Antibody Fv design against an EexN family lipoprotein

The target is an EexN family lipoprotein from Enterobacteriaceae, possibly one domain of it. The site is a glycine-rich loop and the helices around it. All structures here are computed, and every judgement of binding comes from a prediction about the interface, not a measurement.

Target sequence: MKSLKYILMGITVLTAAACNAEPEVKTAEWYMQHHDEVLAKYKECKAAQDNSYGGTGYSDDCKNVLKASNQIKDPDFIKALNKVRLEYAKEILNK

Starting Fv: VH: EVQLVESGGGLVKPGGSLKLSCAASGFTFSSRVMSWVRQSPEKRLEWVAEVSPSGSGTYYPDTLTGRFTISRDNAKNTLYLEMTSLRSEDTAMYYCASVHRGNAYWGQGTLVTVSA VL: DIVMTQSPSSLAVSVGEKVTMSCRSSQSPQESENWWDSLAWFQQKPGQSPKMLIYWAGLRLSGVPDRFTGSGSGTDFTLTISSVQAEDLAVYYCKQGYPPFTFGGGTKLEIK

In silico complex, binder last:
């Protein structure tokens, strides 16, 4: 589910060059308020955690994403997250 | 087909050194976190070193106290483990390993025996 | 580090019997993140390197027979083999997947 805050921003985006900006590190608290960002990053971050014994391939941003994913109690988020989890599990099985 | 082939194991006296190698093929080596895992004669498994895809980040259990150094050469698709100040309790089969998207790939192992 | 304790250390059963083995963690990995997602089960047959059977506590990898079932949450996890076959002779290890990863001590399954 995509927030209107992205707008498409639409436009903001048109400065899409922003994709190279050095984004400020987002906290777990920030992610608690930005459910769509957690959903969008979950699979990448979970894979990074699963593939790293000592955490060397597992960024602080992903630690915050995954922490927020466990703390958000909104039922609609939980339903959406479980759908994302199922998608990821299917990707693992289809290798 | 993913293949991991370890080499460099052998018999060494306490206090000695060895450098293990792992030749990797069948995947994009430079994109994967790589690890060494050892298995004692008592069959206990212990992760002993990890290195990030670029080679810049490493991790070691405190119990190895700086005696082991993991490194990688992405141009040669090779993972290394340099072991120094070896002790009898380091006797184990050493496996090169990678986990990626639910797949765990382990080589056949190379045996290190530390004995007087 | 999270300590993983497996029990029993060994057991022997006849072909066709049901086997359940346990893995308990010293602390729940969910304190920070995905607690139910952290645990894997590995099978090591004689003379072979370990192979992953179960990912995310209960997700059976491709090619793993239906008789293997992983379950559990929090600190208590089980691997069940519903009808043991001769080829299941192996040591089974659990591994927690919150870095740094740690393994249990193993459960050796023997066939009578």
């Amino acid at each position: 589910m995509k927030s209107l805050k992205y707008i498409l921003m639409g436009i903001t985006v048109l400065t899409a060059a922003a994709c190279n900006a050095e984004p400020e590190v987002k906290t777990a608290e920030w992610y608690m308020q930005h459910h769509d960002e957690v959903l969008a990053k979950y699979k990448e971050c979970k894979a990074a955690q699963d593939n790293s014994y000592g955490g060397t391939g597992y960024s602080d941003d992903c630690k915050n994403v995954l922490k927020a994913s466990n703390q958000i109690k909104d039922p609609d988020f939980i339903k959406a997250l479980n759908k994302v989890r199922l998608e990821y599990a299917k990707e693992i099985l289809n290798k | 087909e993913v293949q991991l082939v370890e080499s460099g194991g052998g018999l060494v006296k306490p206090g000695g050194s060895l450098k293990l190698s792992c030749a990797a093929s069948g995947f994009t080596f430079s994109s994967r976190v790589m690890s060494w895992v050892r298995q004692s004669p008592e069959k206990r498994l212990e992760w002993v070193a990890e290195v990030s895809p670029s080679g810049s980040g490493t991790y070691y259990p405190d119990t190895l106290t700086g005696r082991f150094t993991i490194s990688r050469d992405n141009a040669k698709n090779t993972l290394y483990l340099e072991m120094t100040s070896l002790r009898s309790e380091d006797t184990a089969m050493y496996y090169c390993a990678s986990v990626h998207r639910g797949n765990a790939y382990w080589g056949q192992g190379t045996l290190v025996t530390v004995s007087a | 580090d999270i300590v993983m304790t497996q029990s029993p250390s060994s057991l022997a059963v006849s072909v066709g019997e049901k086997v359940t083995m346990s893995c308990r963690s010293s602390q729940s990995p969910q304190e920070s993140e995905n607690w139910w997602d952290s645990l894997a089960w590995f099978q090591q047959k004689p003379g072979q390197s370990p192979k992953m059977l179960i990912y995310w506590a209960g997700l059976r990898l491709s090619g793993v027979p239906d008789r293997f079932t992983g379950s559990g949450s929090g600190t208590d996890f089980t691997l069940t083999i519903s009808s043991v076959q001769a080829e299941d002779l192996a040591v089974y290890y659990c591994k927690q997947g919150y870095p740094p990863f740690t393994f249990g001590g193993g459960t050796k399954l023997e066939i009578k």

Numbering runs sequentially along each chain. Binder residues are marked heavy-chain or light-chain, and unmarked residues are the target's. Initially the heavy chain mainly holds the loop from N51 to T56, while the light chain also reaches helical residues such as K46, D50 and R85. Each mutant is made from and compared with the baseline, the best design so far.

The first mutant has three light-chain replacements: S to P at position 32, E to N at 33 and W to L at 36. The serine grazes N70, the glutamate lies against L66 and the tryptophan against R85. The predicted verdict is an improved binder, which becomes the baseline. The proline packs on N70 and hydrogen bonds through its backbone to R85. The asparagine meets I78 and bonds with S69, I72, N82 and R85, while the leucine only brushes L86. A better-seated CDR-L1 may outweigh a lost salt bridge to K46, though no replacement can be credited alone.

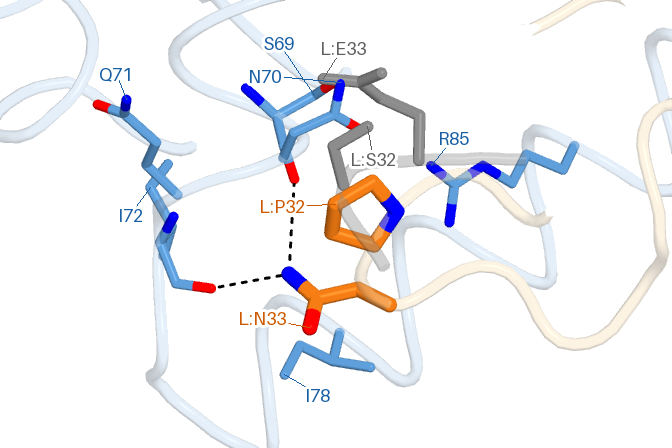
Light-chain E to N at 33 and S to P at 32 near N70, I78 and R85, with old side chains gray, new ones orange and target residues blue. Dashes in these pictures mark polar contacts in a single prediction; the description keeps to bonds found in a majority of the models.

Next, S to R at heavy-chain position 35 replaces a small residue lying against Y53. In silico, affinity falls far below the baseline. No reliable pose emerges, probably because a long, charged side chain crowds the space Y53 occupies.

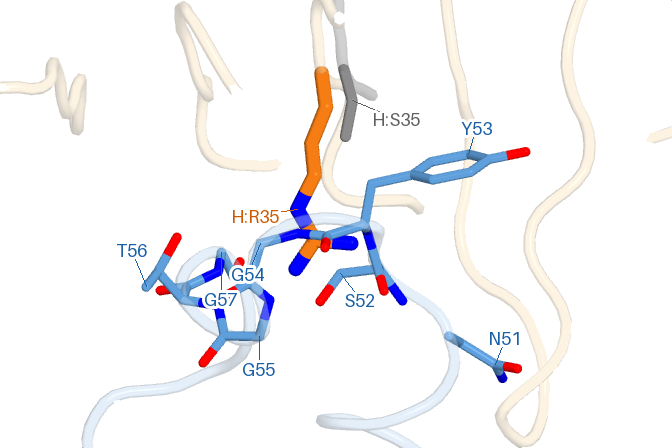
Heavy-chain S to R at 35, overlaid on the baseline pose beside the loop from N51 to G57.

Y to S at heavy-chain position 59 removes a ring that covers T56 and G57 and hydrogen bonds to K63. The bottom line is poorer predicted binding. The serine contacts G54 instead and seems too short to cover the loop's far end or reach K63.

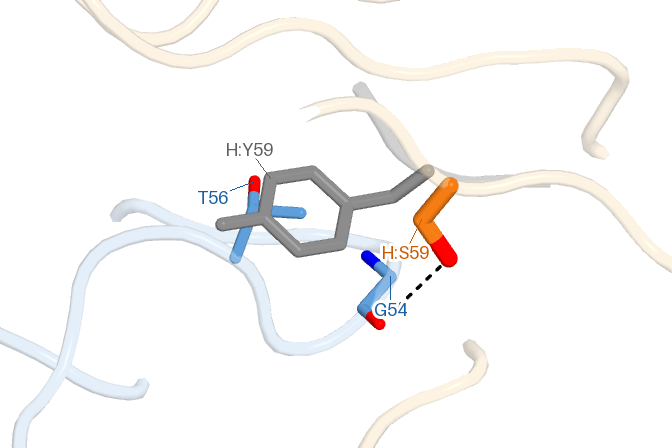
Heavy-chain Y to S at 59, near G54 and T56.

Another mutant combines R to H at heavy-chain position 101 with P to R at light-chain 100 and F to T at light-chain 101. The original arginine's backbone bonds to N51, the proline grazes G54 and T56, and the phenylalanine spreads over Q49, Y53, G54 and G55. Set against the baseline, its modelled binding is inferior. The histidine rests on K95, the new arginine finds no lasting partner, and the threonine reaches only Y53 and G54. Lost aromatic coverage is one plausible cause.

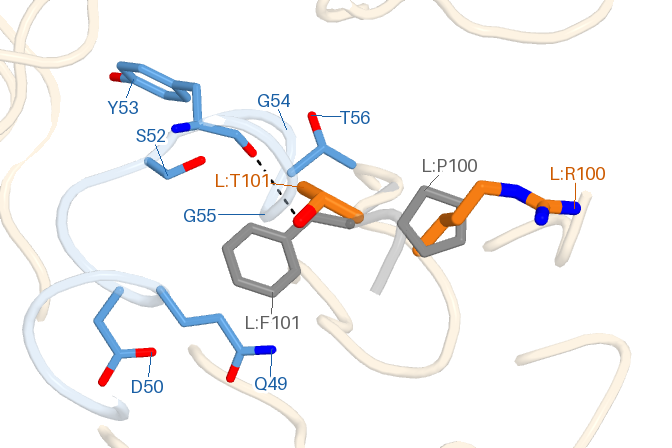
Light-chain F to T at 101 and P to R at 100, near Q49 and the loop around Y53.

R to Y at heavy-chain position 32 comes with G to L at heavy-chain 102. The arginine has no stable target contact, and the glycine skims N51. With both introduced, predicted binding improves, and this mutant becomes the baseline. The tyrosine only grazes N51, but the leucine packs against I92. That added hydrophobic contact is the likelier explanation, although the two are not tested separately.

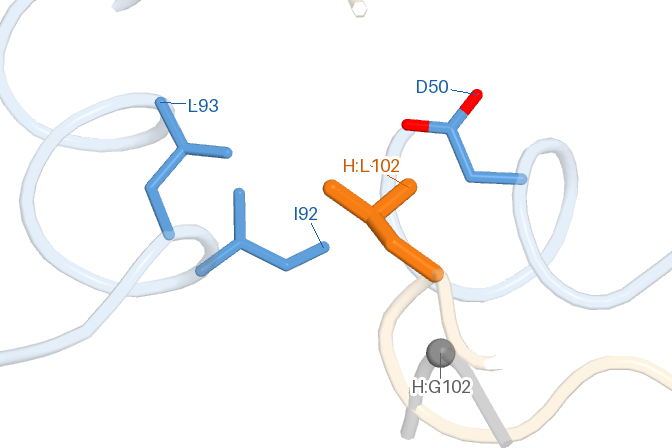
Heavy-chain G to L at 102, near D50, I92 and L93.

E to A at heavy-chain position 50 removes a glutamate that hydrogen bonds to the backbone from Y53 through G57 and to the T56 side chain. The computed verdict is a severely impaired binder, with no dependable pose. A carboxylate can gather several backbone NH groups of a flexible loop, so alanine probably leaves it unanchored.

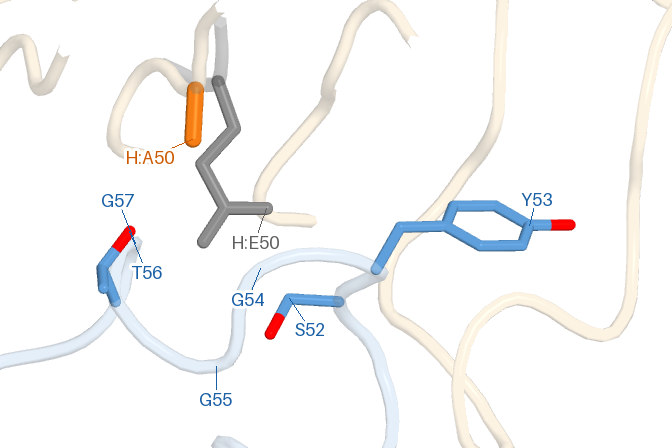
Heavy-chain E to A at 50, overlaid on the baseline pose beside the loop from S52 to G57.

E to Q at that position is then combined with S to L at heavy-chain 35, beside Y53, and Y to M at light-chain 55, whose ring packs on D50 and Y88 and hydrogen bonds to D50. Predicted affinity drops sharply, and the complex cannot be modelled with confidence. Glutamine lacks the charge, leucine may crowd Y53 and methionine has no hydroxyl, so any of them could be responsible.

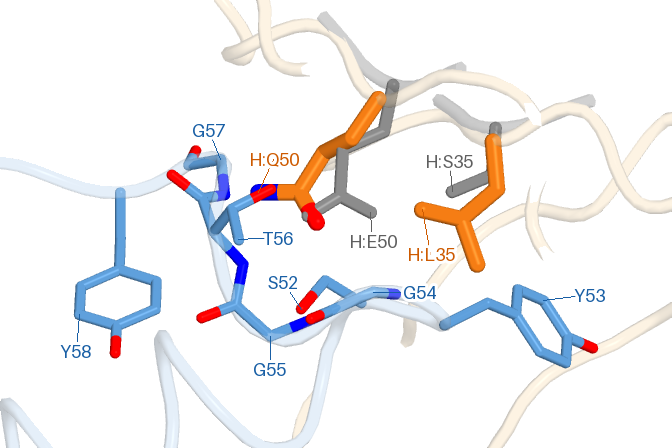
Heavy-chain E to Q at 50 and S to L at 35, overlaid on the baseline pose beside the loop from S52 to Y58.

P to I at heavy-chain position 53, which scarcely reaches G57, is paired with Y to R at light-chain 55, the partner of D50 and Y88. The result is much poorer predicted binding. The isoleucine makes no steady contact, and the arginine bonds to N51 and the D50 backbone without packing on Y88. The tyrosine ring may be missed, or the proline may have been shaping CDR-H2.

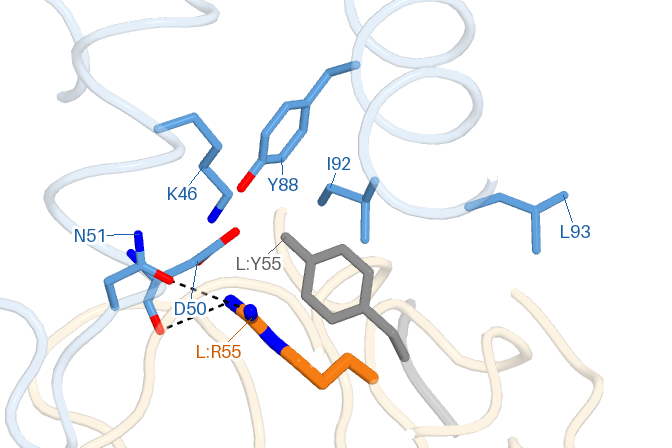
Light-chain Y to R at 55, near D50, N51 and Y88.

V to P at heavy-chain position 33 alters a residue resting on S52 and G57. Modelled binding is far inferior to the baseline. The proline keeps only S52, while heavy-chain E50 loses G57 and heavy-chain Y59 loses T56. Valine apparently helps hold the loop where these neighbours can grip it.

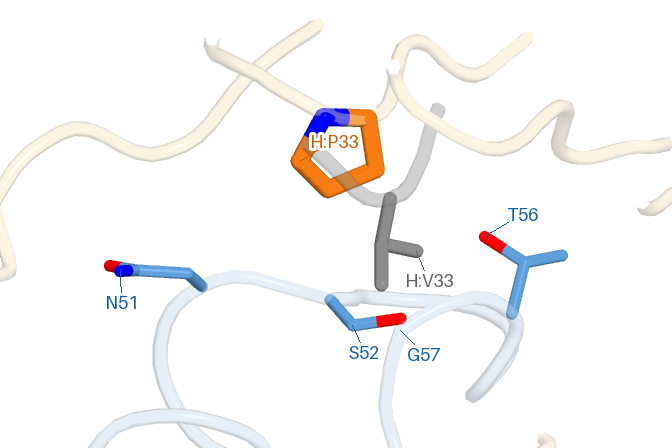
Heavy-chain V to P at 33, near S52, T56 and G57.

W to G at light-chain position 35 and P to D at light-chain 99 replace residues that pack on N70 and on Q49 and G55, respectively. Together they weaken predicted binding. Neither new residue keeps a steady contact, and the lost packing seems to outweigh new salt bridges from light-chain E31 to K46 and R85.

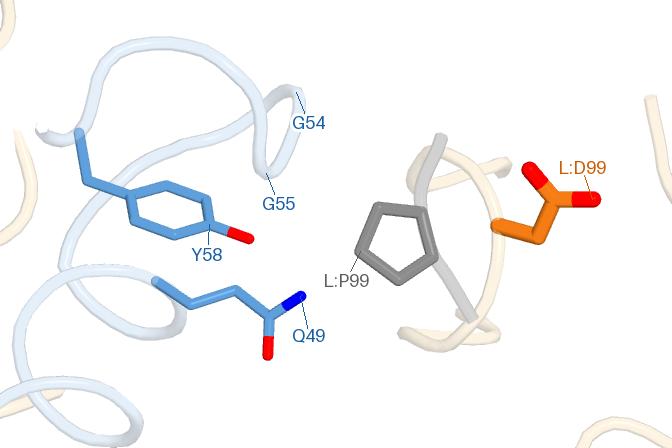
Light-chain P to D at 99, near Q49, G55 and Y58.

L to M at light-chain position 61 changes the residue lying against L93. The predicted verdict is a greatly impaired binder. The methionine packs on I92 instead, and heavy-chain S98 loses its backbone bond to Y53. These shifts do not readily explain so large an effect.

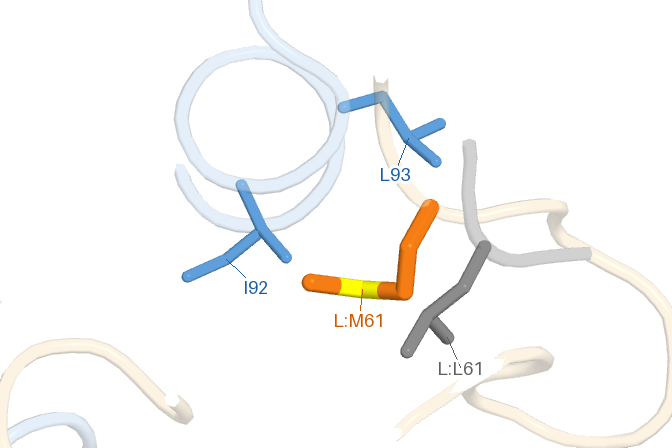
Light-chain L to M at 61, near I92 and L93.

Y to I at light-chain position 98 replaces a ring that only brushes N70. In silico, affinity improves, and this mutant becomes the baseline. The isoleucine has no steady target contact, but light-chain E31 gains a salt bridge to K46, heavy-chain V99 packs on S52 and the heavy-chain L102 backbone bonds to N51. The benefit is probably indirect, with the smaller side chain letting nearby loops settle.

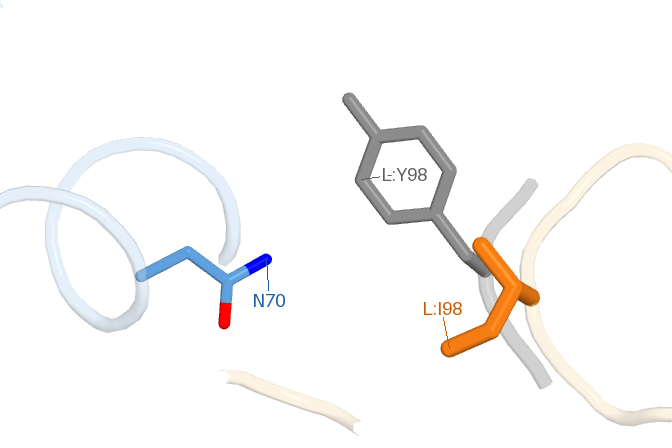
Light-chain Y to I at 98, near N70.

E to D at light-chain position 31 comes with F to P at light-chain 101. The glutamate bonds to Y42 and forms salt bridges with K46 and R85, and the phenylalanine covers Q49, D50 and Y53 to G55, with a backbone bond to G54. Predicted binding is much poorer. The pose shifts, and the aspartate keeps only its K46 bridge while approaching the like-charged D50. The proline, lacking a backbone NH, merely packs on G54. Both losses could contribute.

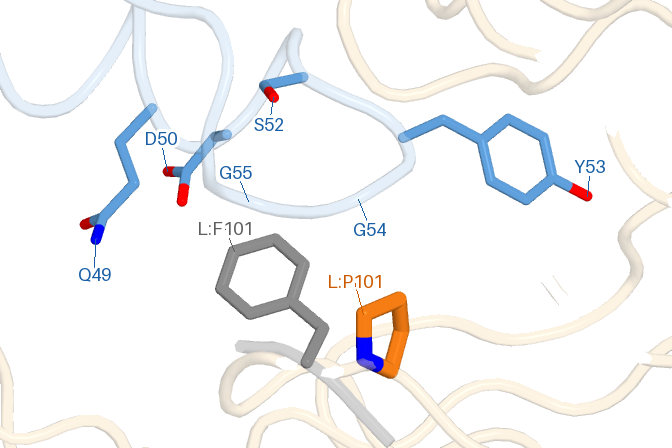
Light-chain F to P at 101, near Q49, D50 and the loop from S52 to G55.

The same E to D at light-chain 31 is next joined by V to P at heavy-chain 33, beside S52 and G57, and P to N at light-chain 100, which skims G54 and T56. Computed binding is far inferior to the baseline, with no trustworthy pose. The heavy-chain proline, already damaging alone, may be reason enough.

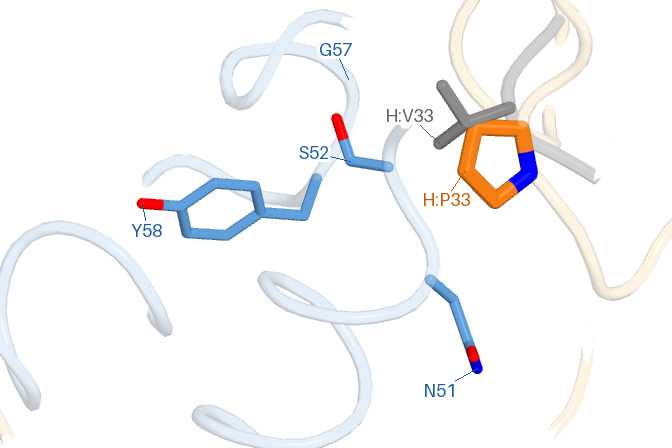
Heavy-chain V to P at 33, near N51, S52, G57 and Y58.

H to Q at heavy-chain position 100 changes a residue in light contact with N51. Predicted binding is essentially unchanged, and the baseline stays. Glutamine touches N51 just as faintly, suggesting that this side chain contributes little.

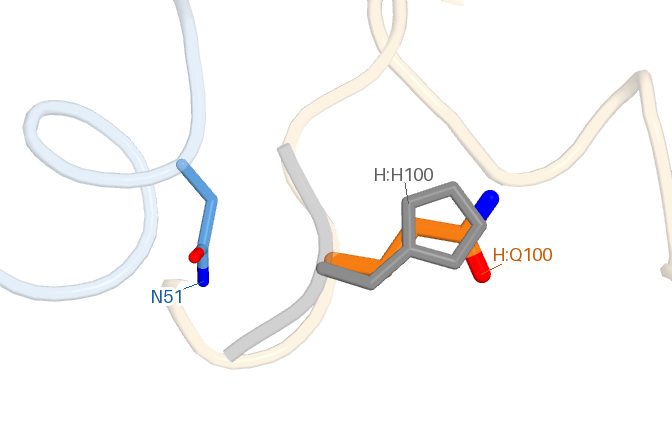
Heavy-chain H to Q at 100, near N51.

E to D at light-chain position 31 is also made alone, shortening the partner of Y42, K46 and R85. The predicted verdict is a badly impaired binder. The aspartate only grazes K46 and N70. Charge is retained, so reach appears to matter, and this replacement could account for much of the loss in both combinations containing it.

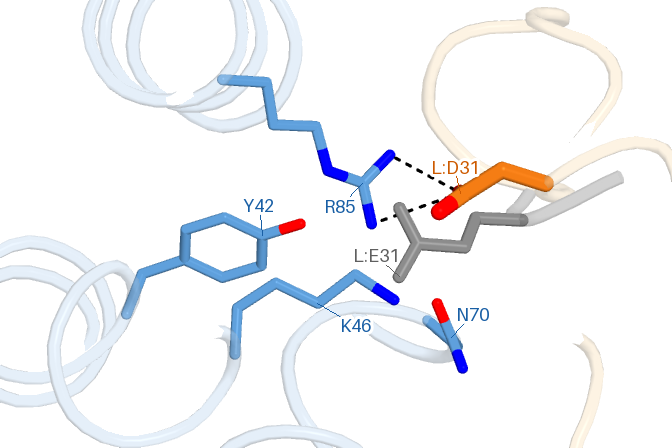
Light-chain E to D at 31, near Y42, K46, N70 and R85.

The best design, predicted to bind far better than the start, carries heavy-chain Y32 and L102 with light-chain P32, N33, L36 and I98.

Final Fv: VH: EVQLVESGGGLVKPGGSLKLSCAASGFTFSSYVMSWVRQSPEKRLEWVAEVSPSGSGTYYPDTLTGRFTISRDNAKNTLYLEMTSLRSEDTAMYYCASVHRLNAYWGQGTLVTVSA VL: DIVMTQSPSSLAVSVGEKVTMSCRSSQSPQEPNNWLDSLAWFQQKPGQSPKMLIYWAGLRLSGVPDRFTGSGSGTDFTLTISSVQAEDLAVYYCKQGIPPFTFGGGTKLEIK

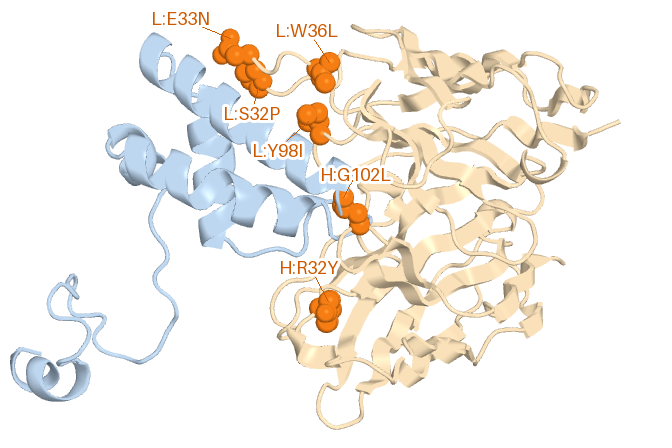
The final complex, with the target pale blue, the binder pale orange and side chains that differ from the start as orange spheres.

The predictions favor a close grip on the loop from N51 to G57: glutamate at heavy-chain 50 for its backbone, a small residue at heavy-chain 35 beside Y53, and valine at heavy-chain 33 and tyrosine at heavy-chain 59 along it. On the helices, they favor glutamate at light-chain 31 to reach Y42, K46 and R85, and leucine at light-chain 61 near I92 and L93. Less certainly, because the evidence comes from combined replacements, they favor leucine at heavy-chain 102, aromatic rings at light-chain 35, 55 and 101, proline at light-chain 32 and 99, and asparagine at light-chain 33. Away from direct contact, isoleucine is preferred to tyrosine at light-chain 98. They argue against crowding Y53, shortening or removing either glutamate, placing proline at heavy-chain 33, and assuming that a conservative replacement is harmless.